The target is pyrimidine/purine-5'-nucleotide nucleosidase from Chloroflexota.

Target sequence: MKNENCVVAVFGGSRPPSDSAEYAEAYTVGKLLARAGFIVMNGGYAGTMEASARGAKENGGRTLGIISSEFGWLSPNAHLDEIVQSADLFARIREMQTRADAFIVLKGSMGTLAELALVWNLAKIDDKHRKPIVLVGEHWEAVVRAWREHLAVTQEEIELLQIVVHPEQAVEQVTRALRDGYAPSPRTPSSAT

Starting minibinder sequence: MSWRRASSIEELKEQVAEDAKERYRRGATSDEIKELLREARARGLSDADIEEVKQRLAAWLGI

All structures and effects described here are predictions of a structural model, plausible but untested by experiment.

## Positions 33, 37 and 58

The first mutant combines the binder swaps Ile33Arg and Leu37Asn in helix 2 with Ala58Arg in helix 3, and is expected to reduce affinity greatly. In the starting design, which is the initial template, Ile33 rests against target Trp73, Leu37 grazes that ring, and Ala58 meets target Leu74. The mutant cannot be placed reliably, perhaps because polar and charged groups suit this hydrophobic patch poorly.

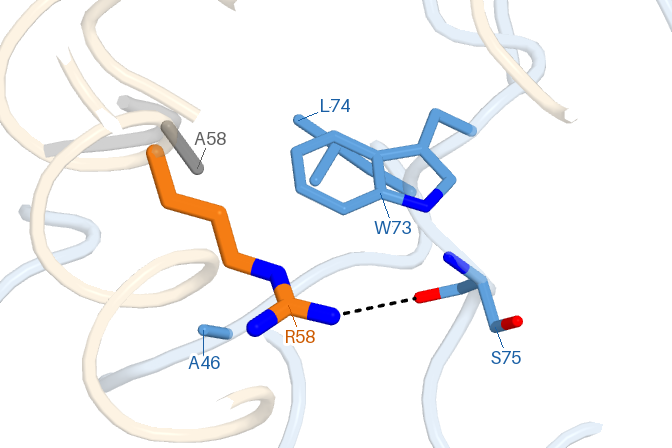
Ala58Arg near target Ala46, Trp73, Leu74 and Ser75, with the old side chain gray, the new one orange and target residues blue. Here and below, any dashes link polar atoms that lie close in one sampled model; the text goes by what most predictions agree on, which may be fewer bonds.

## Position 57

With Leu57Ile, in helix 3, predicted binding is essentially unchanged. Both isomers lie against target Trp73, which appears to accept either branching pattern. The template keeps leucine.

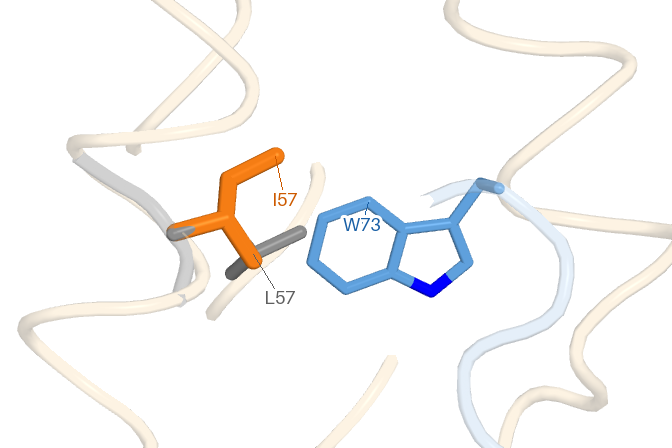
Leu57Ile beside target Trp73.

## Position 54

Lys54Leu, also in helix 3, is expected to reduce affinity sharply. Lysine both leans on target Trp73 and hydrogen-bonds to its backbone, whereas leucine offers only the nonpolar contact. Although binder Ala58 now reaches Trp73, this does not compensate, suggesting that the hydrogen bond is an important anchor. Lysine stays.

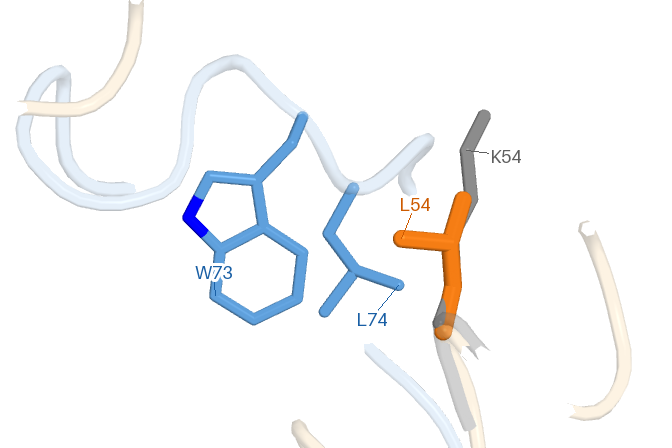
Lys54Leu with target Trp73 and Leu74.

## Position 62

Gly62Asp, in the C-terminal loop, is expected to enhance affinity. Glycine only brushes target Ser14, Arg15 and Gly111. Aspartate hydrogen-bonds to Ser14 and to the backbone of Met110 and Gly111, and settles against Arg15, while the backbone of binder Ile63 gains a hydrogen bond to target Arg92. Hydroxyl and amide donors beside a positive charge plausibly make this pocket a good home for a carboxylate. This mutant becomes the template.

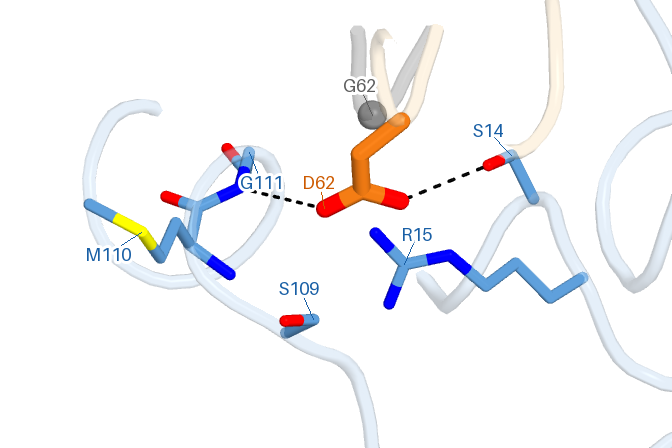
Gly62Asp among target Ser14, Arg15, Ser109, Met110 and Gly111.

## Positions 33, 55 and 59

Ile33Val in helix 2, with Gln55Asn and Ala59Tyr in helix 3, leaves predicted binding about the same. Valine still meets target Trp73, and asparagine gives up only glancing contacts with target Ala46 and Leu74. Tyrosine preserves alanine's packing and backbone hydrogen bond with target Arg15, a bond that needs no particular side chain. Binder Trp60 adds a backbone bond to Arg15, and Asp62 trades target Met110 and Gly111 for Ser109. None of the swaps is kept.

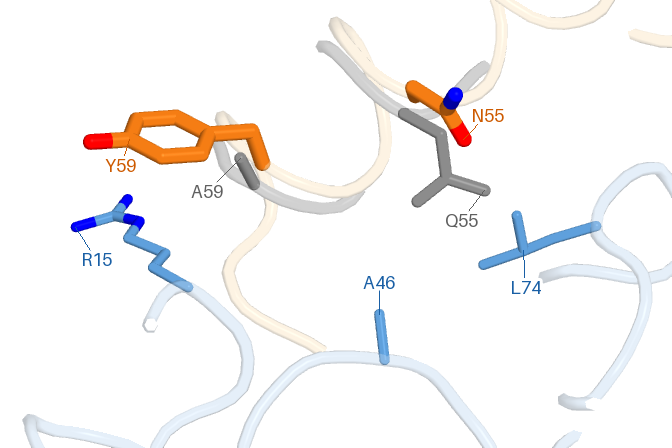
Ala59Tyr and Gln55Asn near target Arg15, Ala46 and Leu74.

## Positions 37, 59 and 63

For Leu37Phe, Ala59Trp and the C-terminal swap Ile63Asp, predicted binding is strongly reduced. Phe37 gains a fuller contact with target Trp73, and Trp59 lies against target Ser14 and Arg15. Asp63 abandons isoleucine's contacts with target Phe71 and Leu74 for a salt bridge to Arg15 and hydrogen bonds in the pocket that held binder Asp62, which moves to target Phe71 and Arg92. The new bonds may not repay the loss of a hydrophobic anchor, though the swaps are not separated. The template stands.

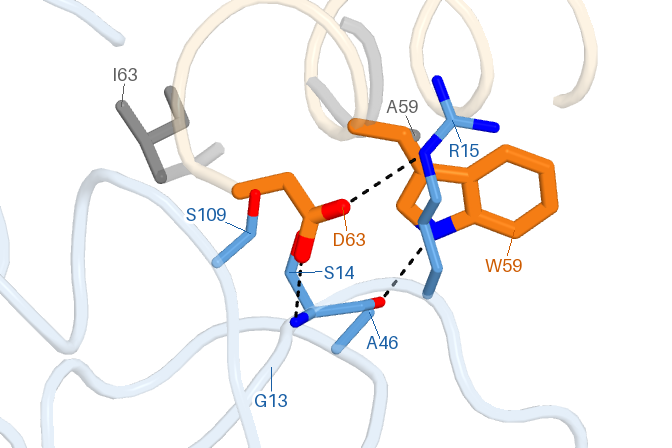
Ile63Asp and Ala59Trp near target Gly13, Ser14, Arg15, Ala46 and Ser109, with the old binder laid onto the new pose.

## Positions 37, 55 and 57

Together, Leu37Ala, Gln55Asn and Leu57Phe are expected to reduce affinity considerably. Ala37 remains marginal to target Trp73, and Asn55 again lacks a lasting contact. Phe57 touches both Trp73 and Leu74 of the target, but the binder's packing shifts: Ala20, Leu36 and Val53 meet Trp73, while Tyr24 and Leu61 leave it. Asp62 also loses its bond to target Met110. The bulkier ring may distort the fit around the tryptophan, and the mutant is dropped.

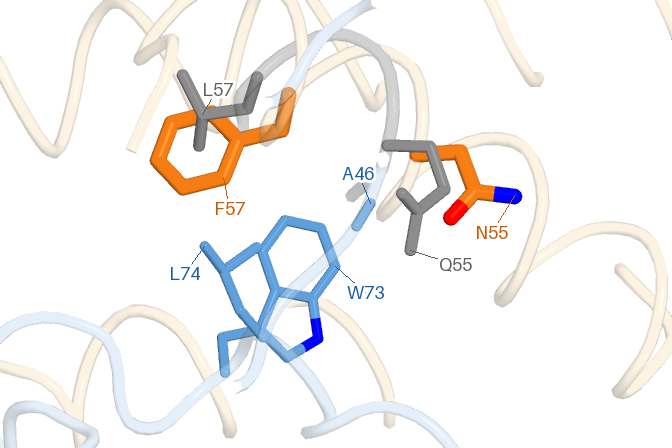
Leu57Phe and Gln55Asn with target Ala46, Trp73 and Leu74.

## Position 11

Predicted binding is unchanged by Glu11Asp in helix 1. Neither acid makes a persistent contact with the target, and the charge is conserved. Glutamate is retained.

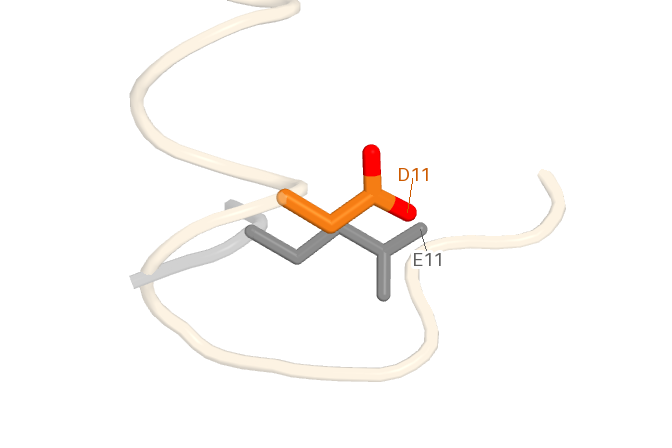
Glu11Asp, with no target residue close enough to be drawn.

## Positions 34, 62 and 63

Lys34Tyr in helix 2, combined with Asp62Gln and Ile63Gly, is expected to reduce affinity severely. In the template, Lys34 lies along target Gly72 and Trp73, Asp62 occupies the Ser14 pocket, and Ile63 covers Phe71 and Leu74. The mutant yields no dependable complex. Losing both the carboxylate and the terminal hydrophobic group probably frees the tail, although tyrosine may also contribute. The template is unaltered.

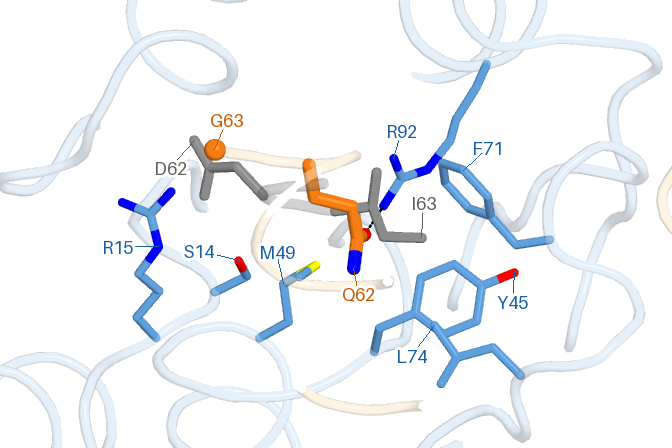
Asp62Gln and Ile63Gly near target Ser14, Arg15, Tyr45, Phe71, Leu74 and Arg92.

## Position 57 revisited

Leu57Ile, now alongside Asp62, leaves predicted binding about level with the template. Isoleucine preserves the contact with target Trp73, and binder Leu37 also closes on the ring, without evident benefit. The swap is not adopted here.

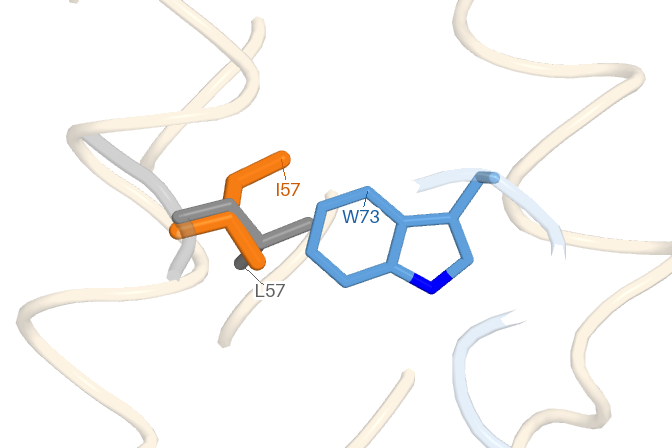
Leu57Ile next to target Trp73.

## Positions 30, 57 and 62

When Ser30Tyr, early in helix 2, joins Leu57Tyr and Asp62Gly, predicted binding is greatly reduced. No trustworthy pose emerges, and the mutant is discarded. The swaps replace a serine bonded to the backbone of target Gly72, a leucine against Trp73, and the aspartate in the Ser14 pocket. Since the starting design docks with Gly62, crowding by one or both tyrosines probably adds to the damage.

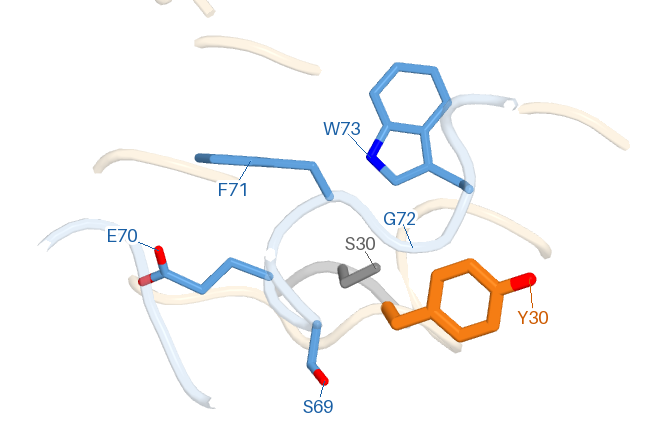
Ser30Tyr beside target Ser69, Glu70, Phe71, Gly72 and Trp73.

## Positions 1, 30 and 31

With Met1Gly at the N-terminus and Ser30Asp and Asp31Pro in helix 2, predicted binding is improved. Where serine bonds only to the backbone of target Gly72, Asp30 bonds to that of both Gly72 and Trp73 and nestles against Glu70 and Gly72. Binder Leu37 also reaches Trp73. Positions 1 and 31 stay clear of the target, so a carboxylate accepting backbone hydrogen bonds is the likeliest explanation, though proline might stabilize the start of the helix. All three swaps enter the template.

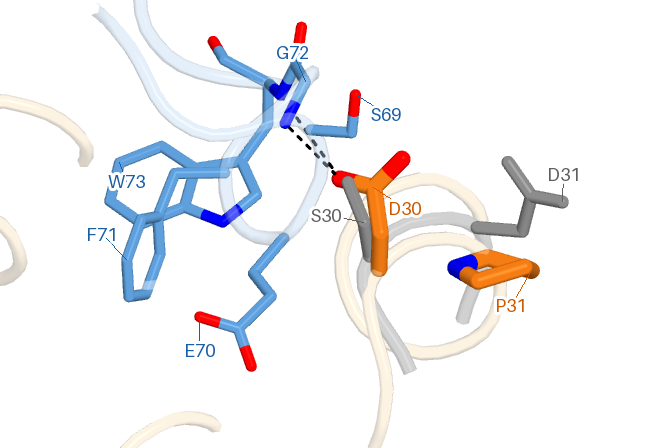
Ser30Asp and Asp31Pro near target Ser69, Glu70, Phe71, Gly72 and Trp73.

## Positions 17, 32 and 57

Ala17Val in helix 1, Glu32Asp in helix 2 and Leu57Ile are together expected to enhance affinity. Positions 17 and 32 do not engage the target, and Ile57 meets target Trp73 much as leucine does. The contacts do not explain the gain, especially as Leu57Ile alone is neutral in earlier templates. The three swaps are carried forward.

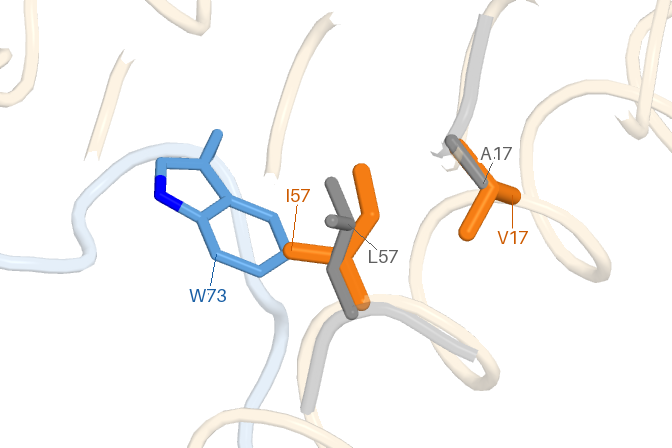
Leu57Ile and Ala17Val, with target Trp73.

## Positions 30, 57 and 62 revisited

Predicted binding is much reduced by Asp30Asn, Ile57Leu and Asp62Ser. Asn30 loses the backbone bonds to target Gly72 and Trp73 and only skims Glu70. Ser62 hydrogen-bonds to target Arg15 but gives up Ser14. Leu57 still meets Trp73, yet binder Tyr24 and Leu37 leave that ring, and Ile63 leaves target Tyr45. Removal of the two carboxylates is the probable cause, and the template keeps its residues.

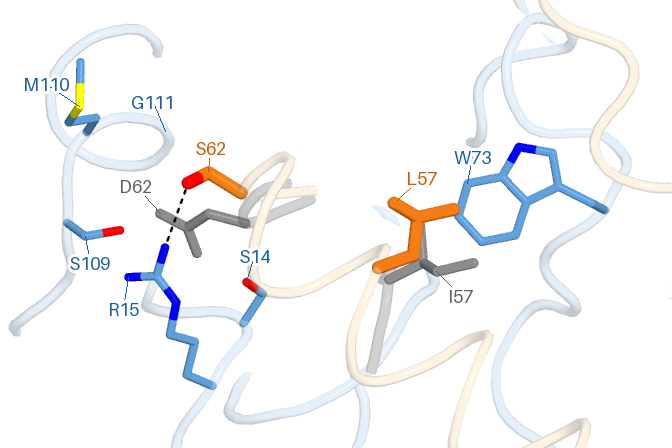
Asp62Ser and Ile57Leu with target Ser14, Arg15, Trp73, Ser109, Met110 and Gly111.

## Positions 54, 57 and 61

Lys54Pro, Ile57Gln and Leu61Ala, all in helix 3, are expected to reduce affinity drastically. All three original residues contact target Trp73, with Lys54 bonding to its backbone and Leu61 also touching Phe71. The model finds no convincing complex. Proline may disrupt the helix, while glutamine and alanine offer less hydrophobic surface. The mutant is set aside.

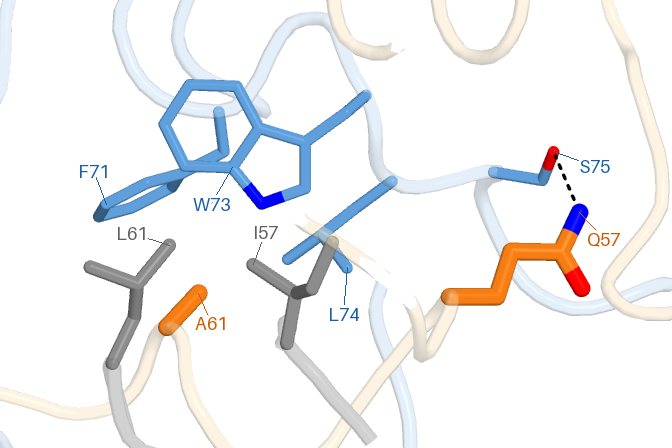
Leu61Ala and Ile57Gln near target Phe71, Trp73, Leu74 and Ser75.

## The resulting design

The best design carries Met1Gly, Ala17Val, Ser30Asp, Asp31Pro, Glu32Asp, Leu57Ile and Gly62Asp. Its interface is modelled with confidence, and its predicted binding is greatly improved over the start.

Final sequence: GSWRRASSIEELKEQVVEDAKERYRRGATDPDIKELLREARARGLSDADIEEVKQRIAAWLDI

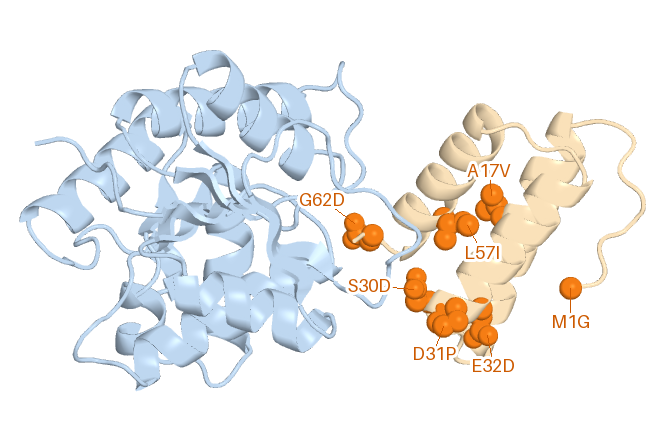
The final complex, with the target pale blue, the binder pale orange and side chains that differ from the start as orange spheres.

The predictions favor a binder that encloses target Trp73 with aliphatic side chains at positions 33, 37 and 57, supported by Lys34 and by Tyr24 and Leu61, which also cover target Phe71. Lys54 and Asp30 secure the backbone of that same target loop. At the tail, the model prefers aspartate at 62, beside target Ser14 and Arg15, and a hydrophobic residue at 63, against target Tyr45, Phe71 and Leu74.

Lys54Leu is unfavorable even alone. On the less direct evidence of combined swaps, the predictions also argue against aromatic residues at 57, polar replacements for the aliphatic residues around Trp73, loss of either anchoring aspartate, and glycine or an acid at 63.